# Reviewing a minibinder interface with tellurite resistance protein TerB

This site on the Bacteroidales tellurite resistance protein TerB mixes greasy side chains with acids and bases, spread over helices and a long loop. A binder has to cover the nonpolar surface without stranding the charges beside it. Every structure and outcome here is a model's prediction, and none is a laboratory measurement.

Target sequence: MIMTKKELYLKTVFCCIACDGDIAEEEIHLIRELGTKDKLFNDMDTERYINAWINEINKRGSMFLQNYLNEIATEDLNEKEQLLLVSLAFNAIEADNRIEYSEVKFFKKIRSRLSISDETILGKFPNKEDFLLPDLKVTELPMWDENIQFNQITIPTHGN

Starting binder: SRHTQINYYRQYIKEGLVKTPEDVEAFIEYIDAVQRRFPEETPEALIEMAELLLEWIEELKKDPEYREEYEKLGKEAEALLEELKKELEELNQ

The two are predicted to dock like this:
Amino acid sequence: MIMTKKELYLKTVFCCIACDGDIAEEEIHLIRELGTKDKLFNDMDTERYINAWINEINKRGSMFLQNYLNEIATEDLNEKEQLLLVSLAFNAIEADNRIEYSEVKFFKKIRSRLSISDETILGKFPNKEDFLLPDLKVTELPMWDENIQFNQITIPTHGN
Amino acid sequence: SRHTQINYYRQYIKEGLVKTPEDVEAFIEYIDAVQRRFPEETPEALIEMAELLLEWIEELKKDPEYREEYEKLGKEAEALLEELKKELEELNQ
């Protein structure tokens, strides 16, 4: 299947809110509103994509996130396109003013598939140093690092 | 928060998960690397991390097998903490 860049951008937002294995109903509502109200996405059936991705992540768990990271790596994105993707990731992670370590770590996985430099990112997005800090290299990391356990994500029931 | 990764690593120290001289050294190197890269943005958070690490090193020194190594690492962490405090003081001038 050929993925459009707009699909990749929306999937970036979805993966950033889903990366800790738990998507709150409020986060699903926020991405659905983004998909209907943002001009970036106004020419696509965003609800169909979001529903399909919820079904896929429920079936595949963390493999869904790995597939997304591979899709970034195989896309031929120029600098401006990469900066837009980074902007969407930052906005998704910071949407509720609560940044979790799993989200910072997932951003770093996204970042590693991109070719733009840290200096380019910081020039466009000041005060994002927390997302670009060196990694600590210890023998063991806490349980949030790999093999994220996904709770079953439910599609909100109609009319309630 | 702005310092999510640093706060997470501080919790790692606080929970007693730093268990080897190599891991203590990794924290010292991390604090030094962050300080050099972002000297104006992180000093208070790094001071708090260094203080927790020093406190934890005092517990690690109770292991007679590695006491000498932890004593050396403790001195390195103290020097780093002193440097961090001096740089924070200079930023406030």

The binder has 93 residues, and every residue mentioned with a higher number belongs to the target. Each variant is built on and compared with the reference, the best design up to that point.

## Helix 2 and the target's long loop

The first variant combines D23A, A33E and R36K in binder helix 2. D23 rests against target V138 and hydrogen bonds to the backbone of T139, A33 grazes P134, and R36 has no lasting contact.

Should these swaps be adopted, the target is predicted to be held more tightly. E33 lies against P134 and forms a salt bridge with K137, while A23 only brushes V138 and E140, and K36 stays free. Binder A26 replaces F27 against V138, and Y9 loses its packing with Y101. The new charge pair is a plausible source of the gain, though no swap is tested alone. All three carry forward in the new reference.

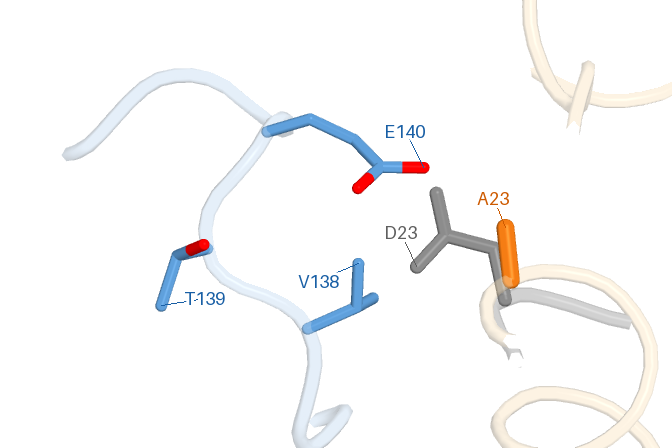
D23A near target V138, T139 and E140, with the old side chain in gray, the new one in orange and target residues in blue. Only one of the repeated predictions is pictured each time, with dashes for its possible hydrogen bonds; a bond that most other predictions lack is treated as absent in the text.

## The aromatic face and its neighbors

Next come Q5N, Y9I and F38K. Q5 contacts target Y101 and L133 and hydrogen bonds to K108 and the P134 backbone. Y9 hydrogen bonds to Y101 and the backbone of L136, whose side chain it also touches. F38, in the loop after helix 2, sits against L122, E129 and L133.

For predicted binding, this combination is severely detrimental. The model cannot place the binder reliably, so there are no new contacts to read. Shortening position 5, removing the tyrosine hydroxyl and putting a charge among leucines could each contribute.

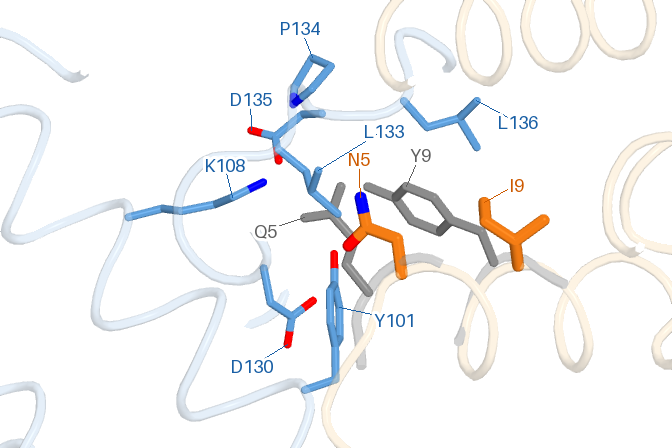
Q5N and Y9I overlaid on the reference pose, near target Y101, K108, L133, P134 and L136.

Another variant makes Y9P, R37F and F38V. Y9 and F38 have the contacts just described, and R37 lightly touches target L132.

The computed verdict is a greatly impaired binder, with no dependable bound arrangement. Proline lacks the backbone hydrogen that a helix needs, and valine covers less surface than phenylalanine. Either may matter, as may the lost charge at position 37.

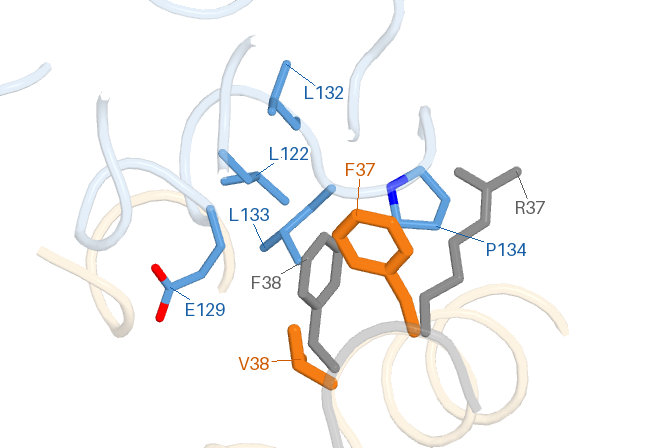
F38V and R37F beside target L122, E129, L132, L133 and P134.

The following swaps are T4I, Y9L and E41Y. T4 nestles among target I99, E100, Y101 and V104 and hydrogen bonds to D130. Y9 bridges Y101 and L136, and loop residue E41 lies against E129.

Within the binder, these changes decrease predicted affinity. I4 keeps much of the threonine's packing, and Y41 reaches E129, L133 and D130, hydrogen bonding to the last. L9, however, merely skims L136 and L141, without the tyrosine's hydrogen bonds. The loss at position 9 may outweigh the added contact at 41.

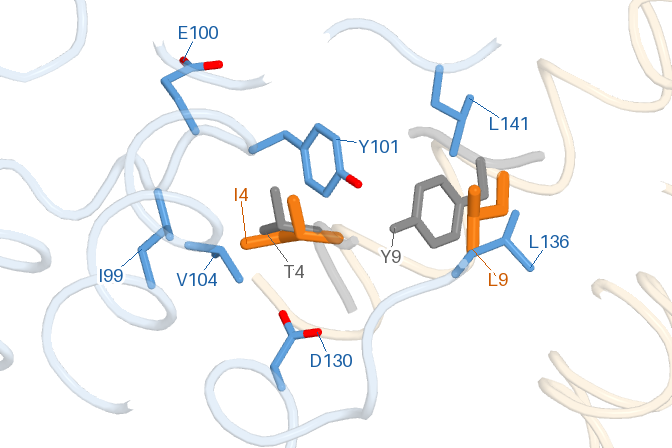
T4I and Y9L with target I99, Y101, V104, D130, L136 and L141.

E33F, V34I and E41P are tried together. E33 pairs with target K137 and shares P134 with V34, while E41 touches E129.

With these swaps, the modelled binder holds the target far less firmly, and its position becomes uncertain. Phenylalanine cannot keep the salt bridge, isoleucine may crowd P134, and proline restricts the loop. Their effects cannot be separated, so the reference stands.

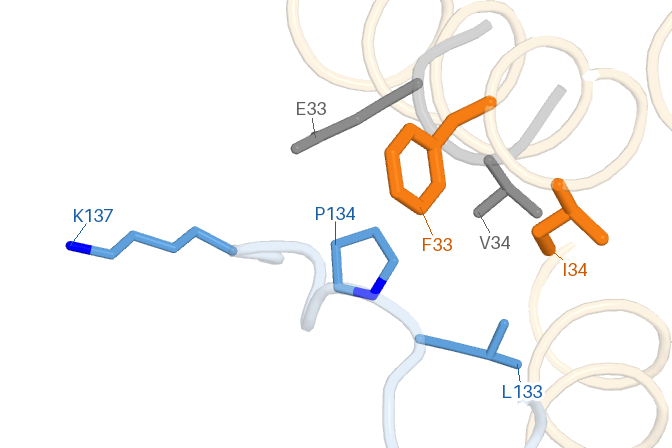
E33F and V34I near target L133, P134 and K137.

## The start of helix 1

This variant pairs T4I with Q5E. T4 occupies the patch around target I99, Y101 and V104 and bonds to D130. Q5 lies against Y101 and L133, with hydrogen bonds to K108 and the P134 backbone.

Should this pair be adopted, a tighter hold on the target is expected. I4 fits against I99, E100, Y101 and V104, giving up the bonds to D130. E5 keeps the glutamine's packing and forms salt bridges with K105 and K108. Nearby, binder S1 now hydrogen bonds to D130, and R2 trades E129 for a salt bridge with E94 and contact with I99. Y9 loses its bond to the L136 backbone.

The likely logic is a nonpolar side chain on a largely nonpolar patch and an acid facing lysines. T4I also appeared in a weaker variant, so the credit belongs to the pair. Both swaps join the reference.

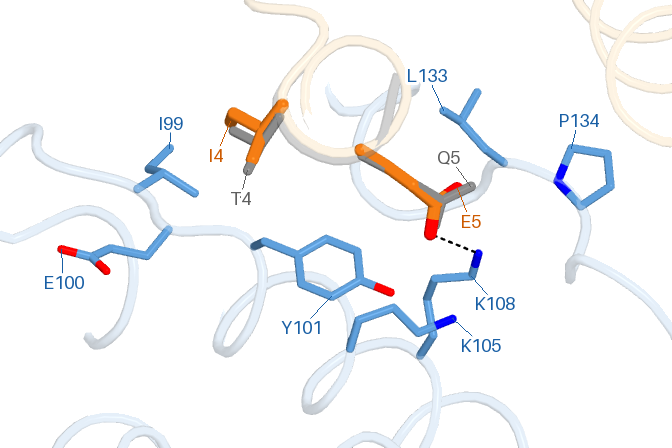
T4I and Q5E among target I99, Y101, K105, K108 and L133.

## The binder loops around target E129 and D130

H3N and E41V alter separate loops. H3 hydrogen bonds to target D130 through its backbone, and E41 touches E129 despite their like charges.

For binding to the target, the pair is predicted to be detrimental. N3 keeps the backbone bond, but V41 makes only glancing contact with E129 and L133. Binder E33 loses K137, F38 leaves L122, and E5 slips off L133 and approaches the acidic D135. A small shift across the interface may cost more than removing the repulsion saves.

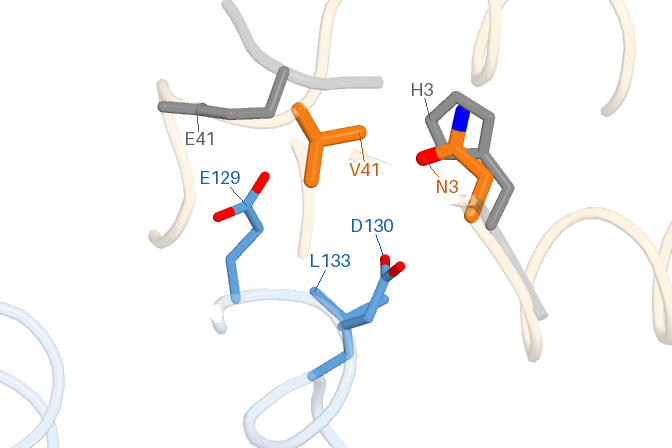
E41V and H3N near target E129, D130 and L133.

H3N is next combined with L17Q. H3 supplies its backbone bond to target D130, and loop residue L17 has no regular partner.

The modelled verdict is an impaired binder. N3 only brushes D130, which bonds to the backbone of I4 instead, and Q17 grazes E140. The salt bridges from R2 to E94 and from E33 to K137 disappear. Those losses could explain the decline, although neither residue is swapped.

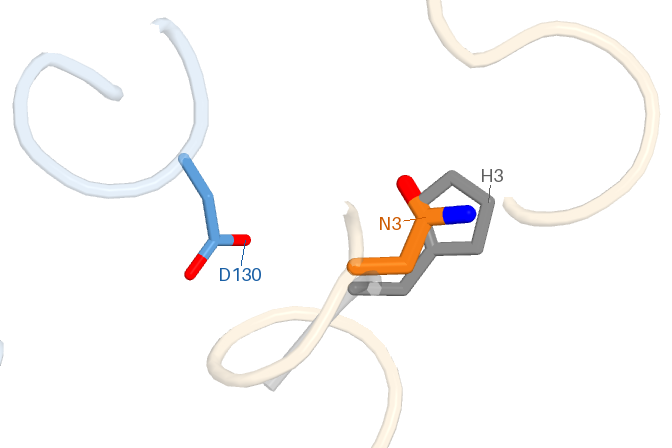
H3N beside target D130.

Another variant joins E41V to K86A. E41 sits against target E129, while K86, in helix 4, makes no sustained contact.

These changes lower the binder's computed affinity. V41 again skims E129 and L133, and A86 stays out of contact. Binder E5 gains packing with V104 and K105 but nears D135, while S1 and R2 release D130 and R2 leaves I99. Valine may be too short to support this end of the interface, though K86A could also play a part.

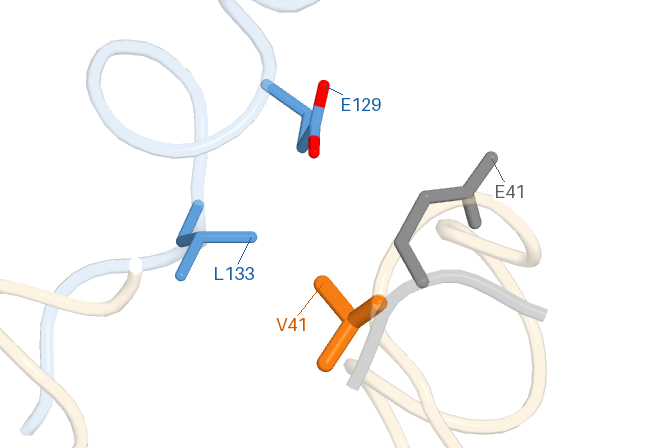
E41V next to target E129 and L133.

Next, H3N accompanies I4T, which restores the original threonine. H3 bonds to target D130, and I4 covers I99, E100, Y101 and V104.

With this pair, the binder is predicted to hold the target much less firmly. N3 has no stable contact, T4 scarcely reaches I99, and S1 and R2 lose their links to D130, E94 and I99 respectively, with R2 accounting for the latter two. Threonine packed well in earlier designs, so it is not inherently unsuitable. It may simply anchor too weakly alongside N3 and E5.

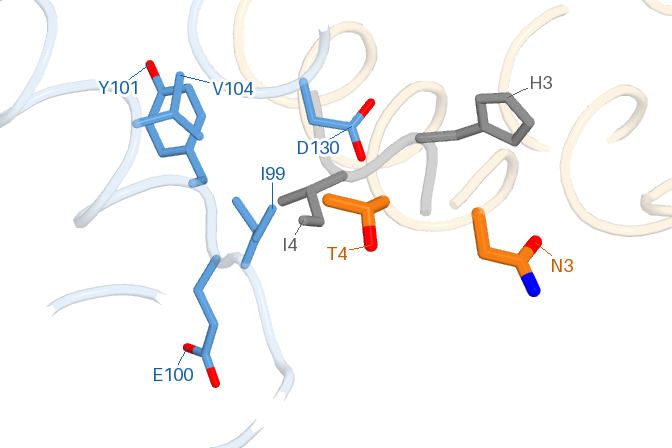
I4T and H3N with target I99, E100, Y101, V104 and D130.

The next set is H3N, R10M and E41V. H3 and E41 meet target D130 and E129, while R10, in helix 1, has no consistent contact.

Should this set be adopted, the target is expected to be held more weakly. N3 retains its backbone bond, V41 makes faint contact and M10 finds no partner. Binder R2 returns to E129, leaving E94 and I99, and S1 lets go of D130. The result resembles that of H3N and E41V alone, suggesting that R10M matters little here.

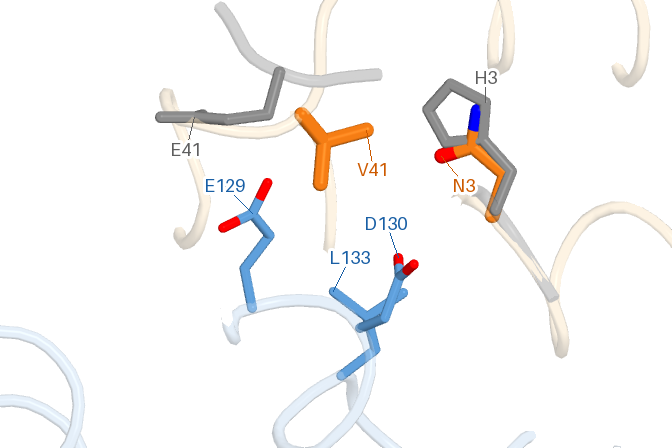
E41V and H3N facing target E129, D130 and L133.

R2M and E41Q each remove a charge. R2 pairs with target E94, touches I99 and bonds through its backbone to D130. E41 lies against E129.

For modelled binding, these swaps are detrimental. M2 keeps the backbone bond but settles against E129, which Q41 also touches. The S1 bond to D130 is lost, as is packing from E5 to L133 and Y9 to Y101. Since glutamine preserves the contact at 41, the missing arginine is the likelier cause, though it is not isolated.

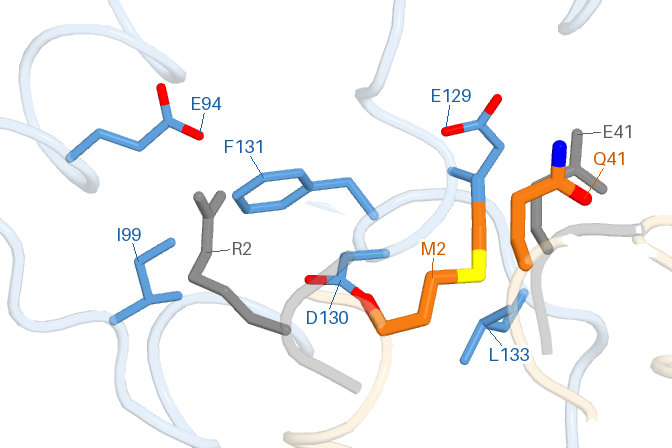
R2M and E41Q near target E94, I99, E129 and D130.

E68A is then tried with H3N and E41V. E68, in helix 4, has no persistent target contact, whereas H3 and E41 meet D130 and E129.

The predicted verdict is a severely impaired binder. N3 still bonds to D130, V41 touches the target only lightly, and A68 remains uninvolved. Binder S1 and R2 lose D130, and R2 loses E94. Adding E68A deepens the decline seen with the other two swaps, but its contacts do not explain why. The reference is unchanged.

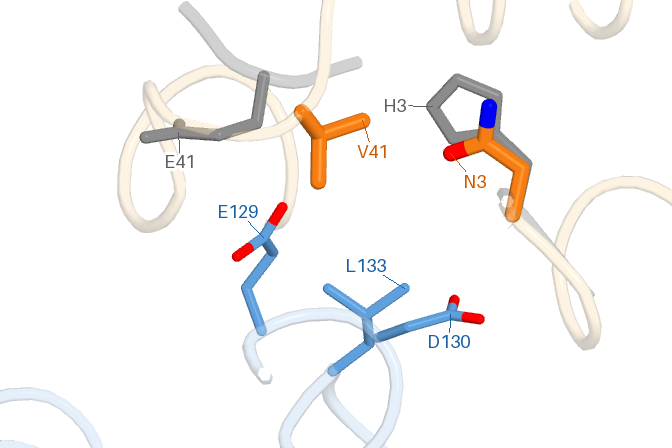
E41V and H3N alongside target E129, D130 and L133.

## Helix 2 around target P134

E33L and R37N replace charged residues on one helical face. E33 touches target P134 and pairs with K137, and in this reference R37 pairs with D118.

Within the binder, these changes sharply decrease predicted affinity, leaving no trustworthy bound structure. Neither replacement can form a salt bridge, so helix 2 probably loses the charge pairing that orients it.

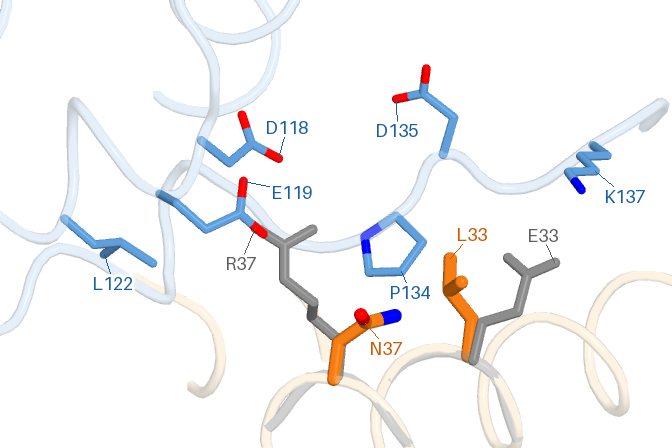
E33L and R37N superimposed on the reference pose, near target D118, P134 and K137.

Y12M and E33Y follow. Y12, in helix 1, rests against target L141, and E33 contacts P134 and K137.

With these swaps, the computed hold is far weaker, and the binder finds no convincing placement. Phenylalanine, leucine and tyrosine at 33 all accompany large losses, consistent with a need for the acid. Each comes with other swaps, however, and the missing ring at 12 may matter here.

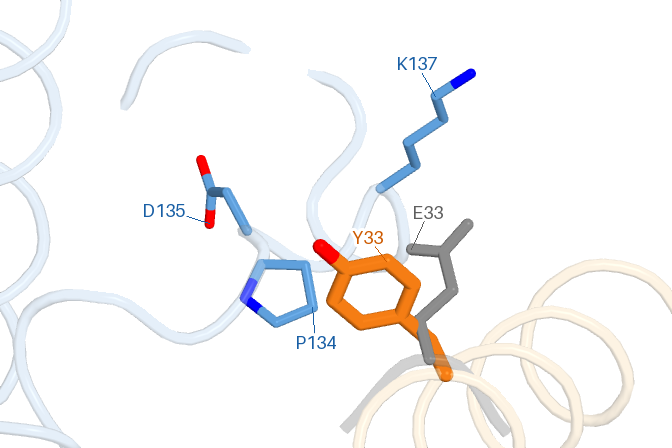
E33Y beside target P134, D135 and K137.

## The amino terminus, helix 1 and the loop after helix 2

This variant carries S1E, Y9W and E41K. S1 hydrogen bonds to target D130, Y9 contacts Y101, L136 and L141, and E41 adjoins E129.

Should these swaps be adopted, the target is predicted to be held about equally tightly. W9 keeps the tyrosine's partners, suggesting that another large aromatic fits. K41 touches E129 without forming a salt bridge and hydrogen bonds to N127. E1 only grazes D130, and R2 loses E94, I99 and D130. Gains and losses may cancel, and the swaps are not carried forward.

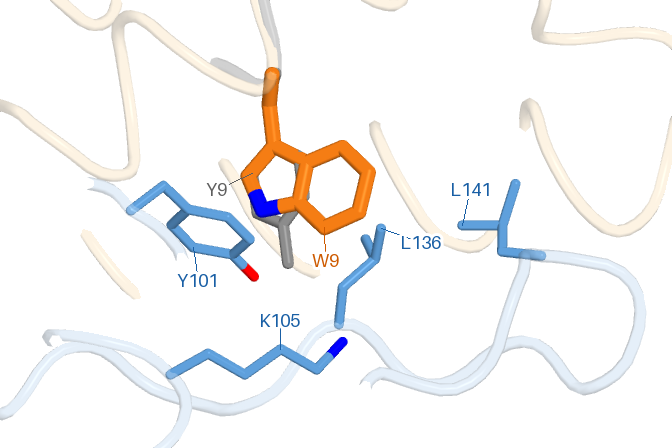
Y9W among target Y101, K105, L136 and L141.

## What the target wants

The best design carries T4I, Q5E, D23A, A33E and R36K. It is predicted to bind far better than the starting binder, with a confidently modelled interface.

Final binder: SRHIEINYYRQYIKEGLVKTPEAVEAFIEYIDEVQKRFPEETPEALIEMAELLLEWIEELKKDPEYREEYEKLGKEAEALLEELKKELEELNQ

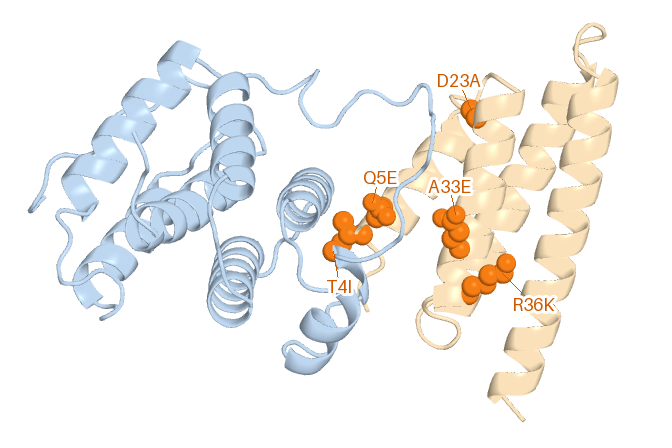
The final complex, with the target in pale blue, the binder in pale orange and side chains that differ from the start as orange spheres.

The predictions favor a nonpolar core with well-placed charges around it. On binder helix 1, that means isoleucine at 4 against target I99, Y101 and V104, glutamate at 5 facing K105 and K108, and a large aromatic at 9 spanning Y101, L136 and L141. Binder Y12, F27, Y30, V34 and F38 extend the cover over L141, L136, P134, L133 and L122.

At the edges, they favor keeping binder R2 for target E94, E33 for K137 and R37 for D118, along with an amino terminus that hydrogen bonds to D130. They argue against aliphatic residues or proline at 9, loss of the ring at 38, uncharged replacements at 33, H3N and E41V. The like-charge contact at 41 looks inviting, yet no variant that removes it improves predicted binding. Because swaps always come in groups, these preferences remain inferences about individual positions.